Side-chain replacements in a minibinder against a kinesin light chain

This site asks a binder to solve two chemical problems at once. Its helices expose aromatic rings that favor a nonpolar cover, but among them lie asparagines, serines and lysines, which are costly to take out of water unless they find new polar partners. The target was a kinesin light chain from Rotaria, possibly just one domain of it, and the binder was a 63-residue minibinder. All structures and binding outcomes here came from calculation, with none measured at the bench.

Target sequence: MGDYSKALEFYEKSLKIKENALPSNHPSLANSYNNIGAVYNYMGDYSKALEFYEKSHKIYEKALPPNHPHLATSYNNIGQVYNNMGDYSKALEFYEKALSIWQKSLPPSHPHIQSVRNAIDNVRKKM

Starting binder: SERERLAAELRERAEELRREGRLAGLPPEFEEQVEEYRRKVEEGDDEFDEADYKGLLAFAASQ

A model of the two together, with the target as the first chain:
């Protein structure tokens, strides 16, 4: 599985430094939680991936305006985990939330919009 | 500096993965994170983010 355990080691070190230096609602902590969630997702530990992605999302939700692109990234990442778990109803729910935000905040040709539309189409085929 | 070296290494790795069509094995925000680190180095931001970028390099190395 490549360097996933090394990536986790560095990201956990970063999280510990930030927890000691920053308030608990700081967006930099949300970035660290997102990074750790991504590693667990690509390792196939979806329970851990959701735990960390939800921590990240909760901070972004409180810290950012409702149409901020980081909220869409967070929803999209949660959708990917549910898709990987085979929970396609949940995957679709989160992908559509991501698309809704990105359509308001990004140009229509943006790669994120095209990517999440493809993901929605693919999930619908599996349902 | 070490930050400058890490930023250059990340950009080179991102370019290699793009040329080879291998970005799909990384989170969709990967390229944005590489650019954010480049920006922080250029602006002289002395944040404690080296561990984040070493994590990112290790993640990218799995591709």
């Amino acid at each position: 599985m490549g360097d996933y355990s090394k990536a986790l080691e560095f990201y956990e070190k970063s999280l510990k430094i930030k927890e000691n230096a920053l308030p608990s609602n700081h967006p930099s902590l949300a970035n660290s939680y997102n990074n750790i969630g991504a590693v667990y997702n690509y390792m196939g530990d979806y329970s851990k991936a959701l735990e960390f992605y939800e921590k990240s999302h909760k901070i972004y939700e409180k810290a950012l305006p409702p149409n901020h692109p980081h909220l869409a990234t967070s929803y999209n990442n949660i959708g990917q985990v549910y898709n990987n778990m085979g929970d396609y109803s949940k995957a679709l729910e989160f992908y559509e939330k991501a698309l809704s935000i990105w359509q308001k905040s990004l140009p229509p040709s943006h790669p994120h919009i095209q990517s999440v539309r493809n993901a929605i189409d693919n999930v619908r085929k599996k349902m | 500096s070490e930050r400058e070296r890490l930023a250059a290494e990340l950009r080179e790795r991102a370019e290699e993965l793009r040329r080879e069509g291998r970005l799909a094995g990384l989170p969709p925000e990967f390229e944005e994170q590489v650019e954010e680190y480049r920006r922080k180095v250029e602006e002289g931001d002395d944040e404690f983010d080296e561990a984040d970028y070493k994590g990112l390099l290790a993640f990218a190395a799995s591709q």

In the starting model, the binder's loop residues L26 and P27 lay against target Y42. From its second helix, E29 hydrogen-bonded to target N34 and N77, E32 to target H112, and Q33 to target N35. Its third helix ran along the target's N-terminal region, with D52 forming a salt bridge to target K18 and F59 sitting among target Y4, A38, V39 and Y42. Each mutant was made from, and compared with, the best design so far.

The first mutant was G25W+A61F. Binder G25, in the loop, only grazed target Y42, and A61, in the third helix, only grazed target D3. Predicted binding was essentially unchanged, and neither replacement was kept. The W25 backbone took over the hydrogen bond to target Y42 from binder L26, while F61 remained marginal. Neither large ring seemed to find a surface to cover.

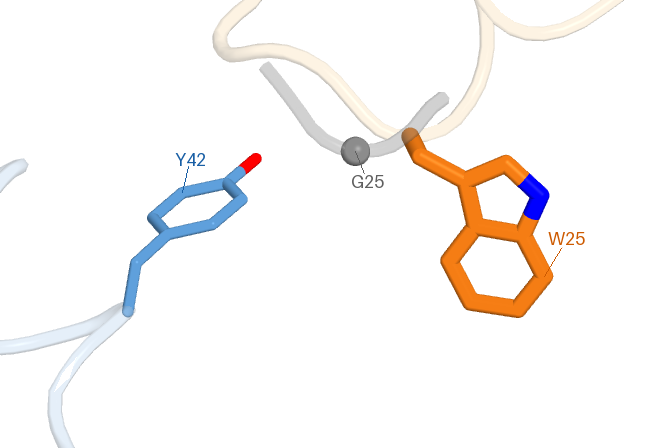
G25W near target Y42, with the old side chain gray, the new one orange and target residues blue. Each close-up shows one of several predicted models, with close polar atoms joined by dashes; the text counts only contacts that most of the models share.

G25E put an acid in place of the same glycine at the edge of target Y42. It ranked level with the starting design, which stayed the best. Again the bond to the tyrosine passed from the backbone of binder residue 26 to that of 25, suggesting an even exchange in which the side chain mattered little.

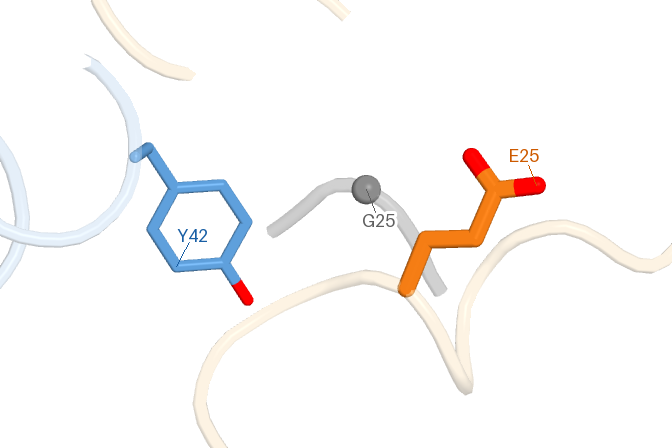
G25E beside target Y42.

G25E+P28I paired that replacement with one at loop residue P28, which lightly brushed target Y42, N76, N77, Q80 and H112. The modelled interface improved, and this became the best design so far. I28 packed against target N35 and A38. The E25 backbone bonded to target Q80 and the binder's P27 backbone to target N34 and N77, although binder L26 and E29 lost some contacts. Since G25E alone had been neutral, P28I probably made the difference, perhaps by freeing the backbone from the proline ring while offering more nonpolar surface.

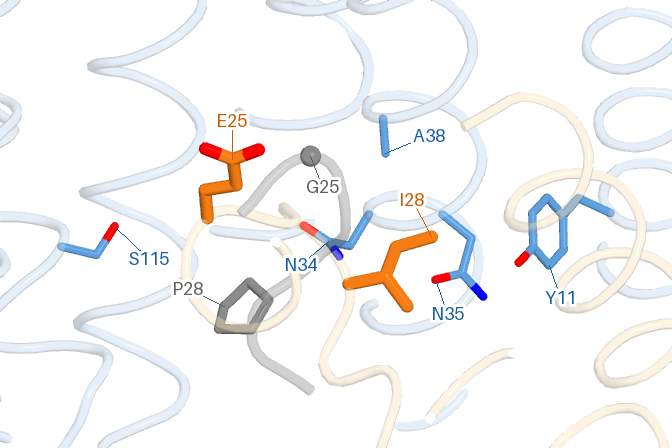
P28I+G25E with the old binder laid onto the new pose, showing target Y11, N34, N35, A38 and S115.

E29G removed a second-helix side chain that now hydrogen-bonded to target T73 and H112 and rested on target H70. Predicted binding was weaker, so the glutamate stayed. G29 made no lasting contact, and the binder shifted, bringing I28 against target W102 and H112. The carboxylate had probably anchored this polar patch, and glycine may also have loosened the helix.

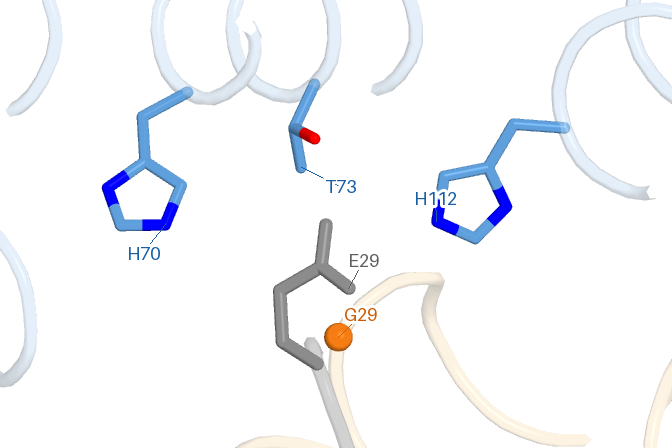
E29G with target H70, T73 and H112.

E25S shortened the loop residue whose backbone bonded to target Q80. The ranking hardly moved, and E25 was retained. Serine made the same bond, as one would expect of a contact that does not use the side chain.

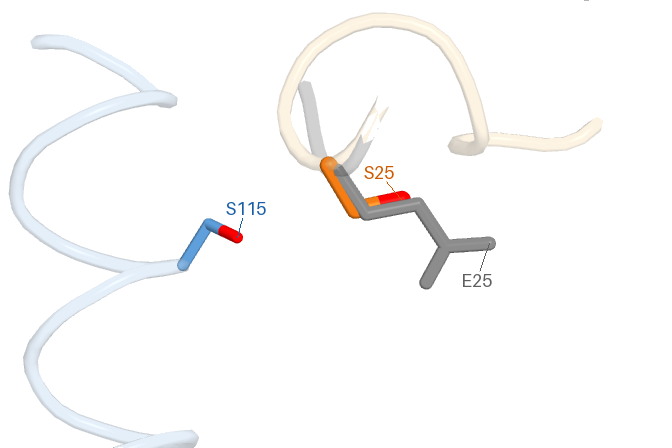
E25S near target S115.

D52T+K54Y changed the third helix, where D52 hydrogen-bonded to target S14 and paired with target K18, and K54 lay across target F10. This mutant was a poorer predicted binder and was dropped. T52 kept the bond to the serine and Y54 still covered the phenylalanine, but the salt bridge was gone. Losing that charge pair is a plausible cause, though the replacements were not tested separately.

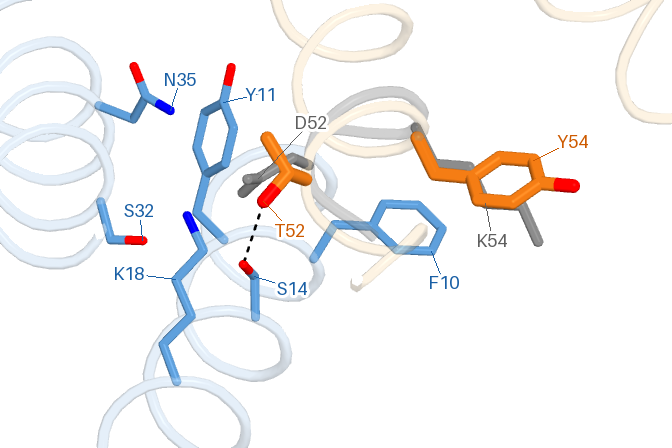
D52T+K54Y among target F10, Y11, S14, K18, S32 and N35.

L26A trimmed a loop leucine that by now had only a faint contact with target Y42. The modelled interface deteriorated sharply, and the leucine was kept. A26 had no steady partner, and the loop lost its backbone bonds to target Q80 and N34 while gaining one to target Y42. The leucine's own contact cannot explain so large an effect. It may instead have held the loop in shape.

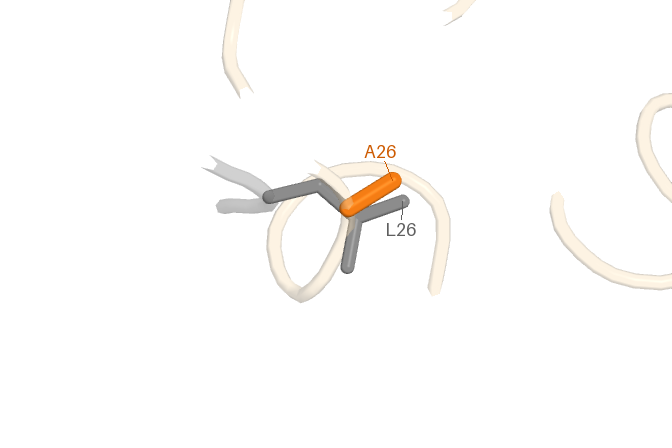
L26A with the old binder laid onto the new pose and no target residue close enough to draw.

P27N+Q63E altered both the loop and the binder's C-terminus. P27 packed against target A38, Y42 and N77 and made backbone bonds to target N34 and N77, while Q63 bonded to target Y4 and touched target Y42. Expected binding stayed about the same, and the pair was not adopted. In a shifted pose, the N27 backbone bonded to target Y42, E63 skimmed the target's N-terminus, and binder residues 25 and 26 met target M1. The new contacts apparently made up for the old.

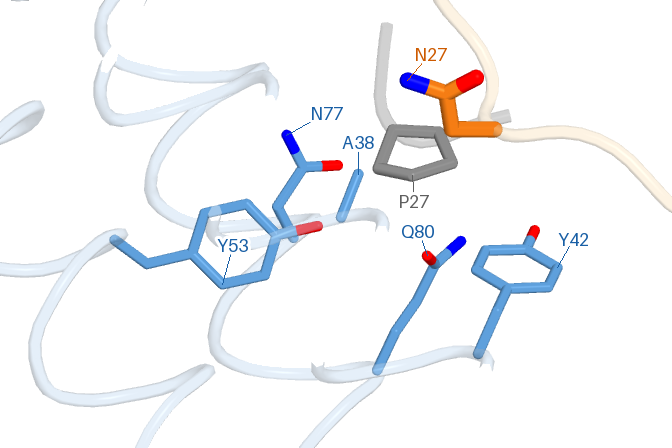
P27N with target A38, Y42, Y53, N77 and Q80.

A51L enlarged a third-helix residue that sat against target K13 and S14. Predicted binding was stronger, making this the best design so far. L51 touched the same residues, probably covering more of the lysine's hydrocarbon stem than a methyl group could. The pose also shifted, with binder I28 settling on target W102 and H112 and E29 regaining its bond to target N34, so some of the benefit may have arisen far from the leucine.

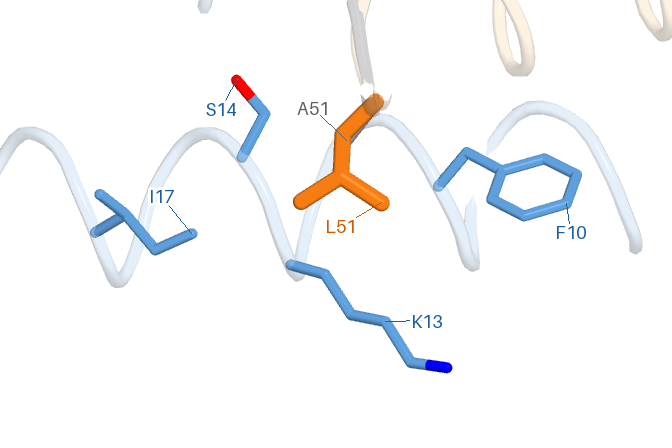
A51L facing target F10, K13, S14 and I17.

L26I+L51A swapped the leucine skirting target Y42 for its isomer and restored alanine against target K13 and S14. The result was expected to be a much weaker binder and was set aside. I26 made no stable contact, A51 kept the same neighbors, and in the shifted pose binder E29 lost target N34, T73 and N77. Undoing A51L presumably cost something, but the size of the drop suggests that isoleucine, branched close to the backbone, also disturbed the loop.

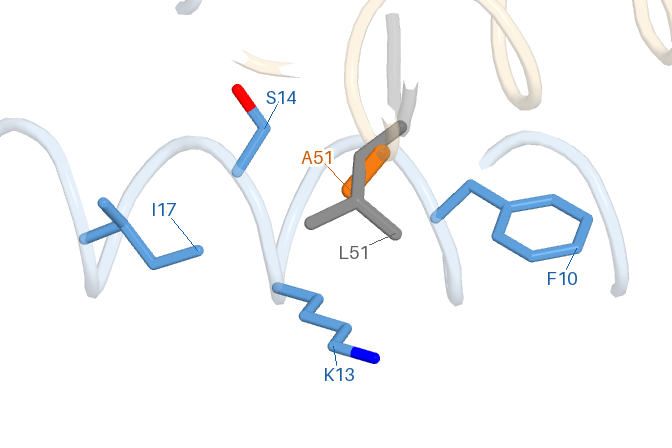
L51A with target F10, K13, S14 and I17.

P27R+A58K introduced positive charges at P27, which rested on target Y42, and at third-helix A58, which rested on target K6 and A7. It ranked far worse and was discarded. No reliable binding pose emerged, so there were no new contacts to interpret. A lysine might be crowded and repelled beside target K6, but the arginine could also have been responsible.

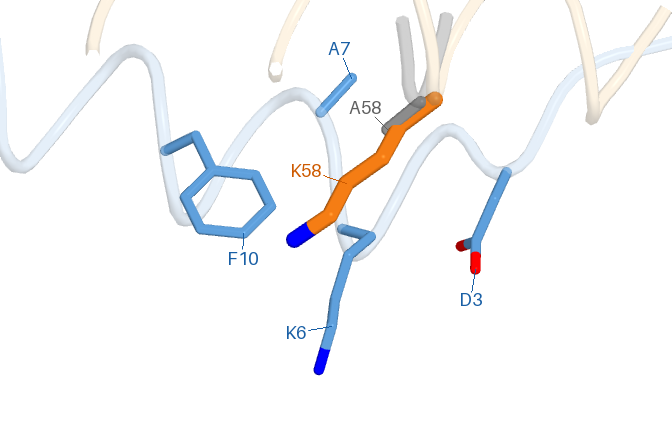
A58K laid onto the earlier design's pose, with target D3, K6, A7 and F10.

L51P+A58I changed the third-helix residues lying on target K13 and S14 and on target K6 and A7, respectively. Predicted binding weakened, and the best design so far stood. Both positions actually gained neighbors, P51 adding target F10 and I58 adding target D3 and F10, so the contacts do not explain the result. Proline may have strained the helix, or isoleucine may have been too bulky for a spot that suited alanine.

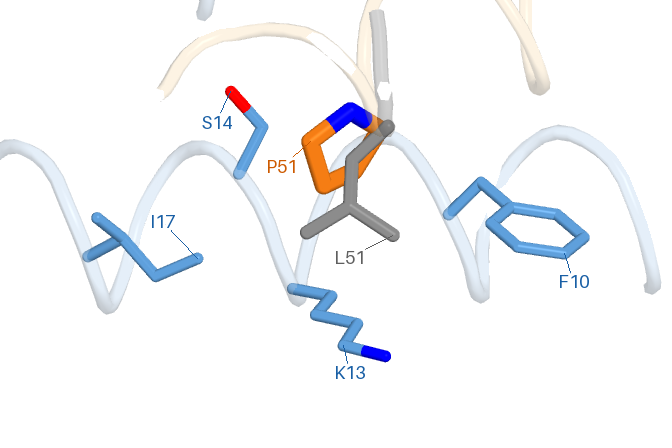
L51P beside target F10, K13, S14 and I17.

E32S+F48Q replaced second-helix E32, by then only just reaching target H112, and loop residue F48, which had no regular contact with the target. This was a better predicted binder, and both replacements were carried forward. Neither S32 nor Q48 engaged the target steadily, leaving the gain unexplained by contacts. An effect on the binder's own shape or surface is possible, and neither replacement can be credited alone.

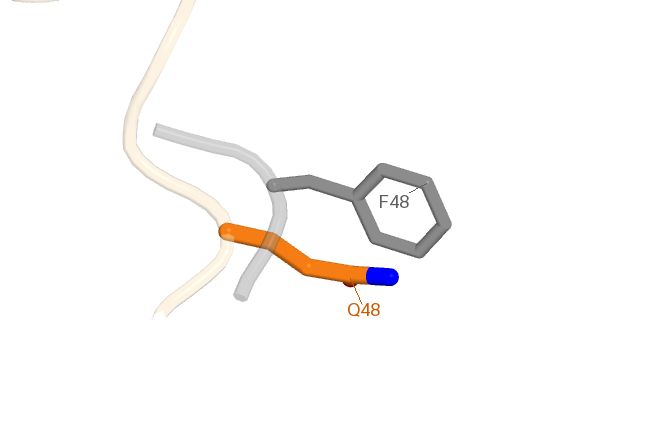
F48Q, with no target residue near enough to be drawn.

K54E+A61L reversed the charge of the lysine lying on target F10 and enlarged the alanine at the fringe of target D3. The modelled interface deteriorated badly, so neither was kept. The binder moved, leaving E54 only loosely near target Y11, N34 and N35, while L61 packed on target A7, F10 and Y11. Binder L26 lost its backbone bond to target Y42, and L51 lost a contact with target F10. Glutamate may cover an aromatic face less well than lysine does, or the leucine may have drawn the helix out of position.

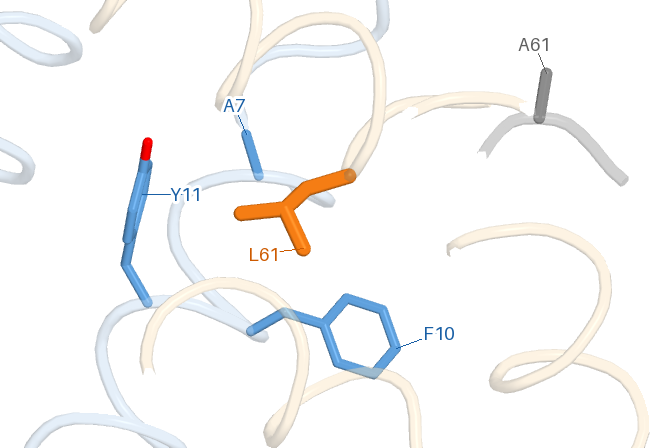
A61L with the old binder laid onto the new pose, showing target A7, F10 and Y11.

I28T+S62P changed the loop isoleucine on target W102 and H112 and the tail serine on target D3 and Y4. There was no clear change in predicted binding, and the mutant was not taken forward. T28 stayed on the histidine and traded the tryptophan for a hydrogen bond to target N76. P62 lost contact, but the backbone of binder A58 bonded to that of target D3. Polar gains may have offset the lost packing.

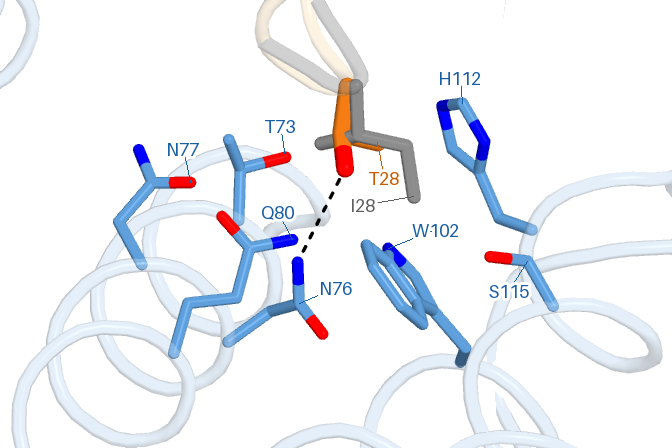
I28T among target T73, N76, N77, Q80, W102, H112 and S115.

L26F placed a ring on the loop residue whose backbone bonded to target Y42. It ranked worse, and leucine remained. F26 merely brushed the tyrosine. Binder A24 and E25 found new contacts, but I28 left target W102 and H112, and E29 lost target N34. Together with the alanine and isoleucine mutants, this suggests that leucine's particular shape helped position the neighboring residues.

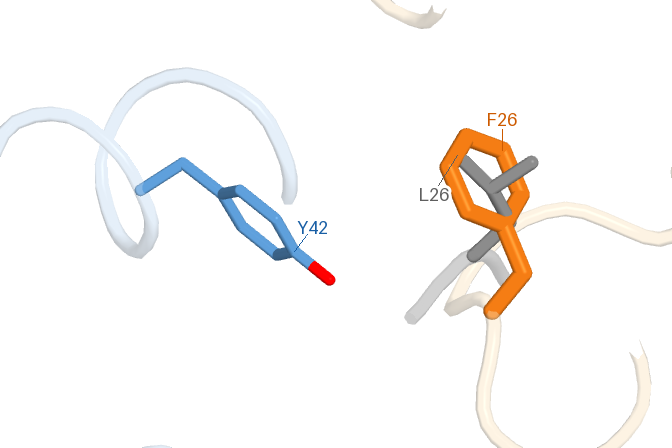
L26F next to target Y42.

The best design overall carried G25E+P28I+E32S+F48Q+A51L. It was expected to be a much stronger binder than the start, and its interface was modelled with confidence.

Final binder: SERERLAAELRERAEELRREGRLAELPIEFESQVEEYRRKVEEGDDEQDELDYKGLLAFAASQ

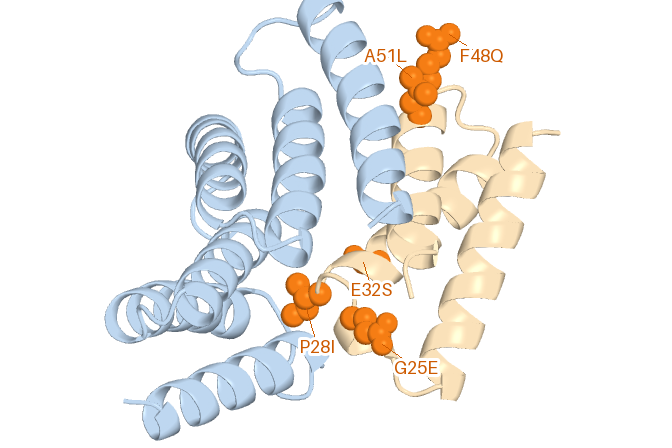
The final complex, with the target pale blue, the binder pale orange and the side chains that differ from the start as orange spheres.

For this target, the predictions favor a binder with leucine at 26 to support the loop, glutamate at 29 for target N34 and N77, and leucine at 51 against target F10, K13 and S14. At 28 they favor isoleucine on target W102 and H112, though threonine was tolerated in a double mutant. Paired replacements give more tentative support to an acid at 52 for target K18, a lysine at 54 across target F10, and a small residue at 58. Binder Q33, L56 and F59 also sit in the modelled interface, offering a side-chain amide, a backbone bond and an aromatic ring, but were never varied. Position 25 appears permissive, and the favored S32 and Q48 make no steady contact. The predictions argue against replacing L26, glycine at 29, proline at 51 with bulk at 58, positive charges at both 27 and 58, and an acid at 54 with leucine at 61.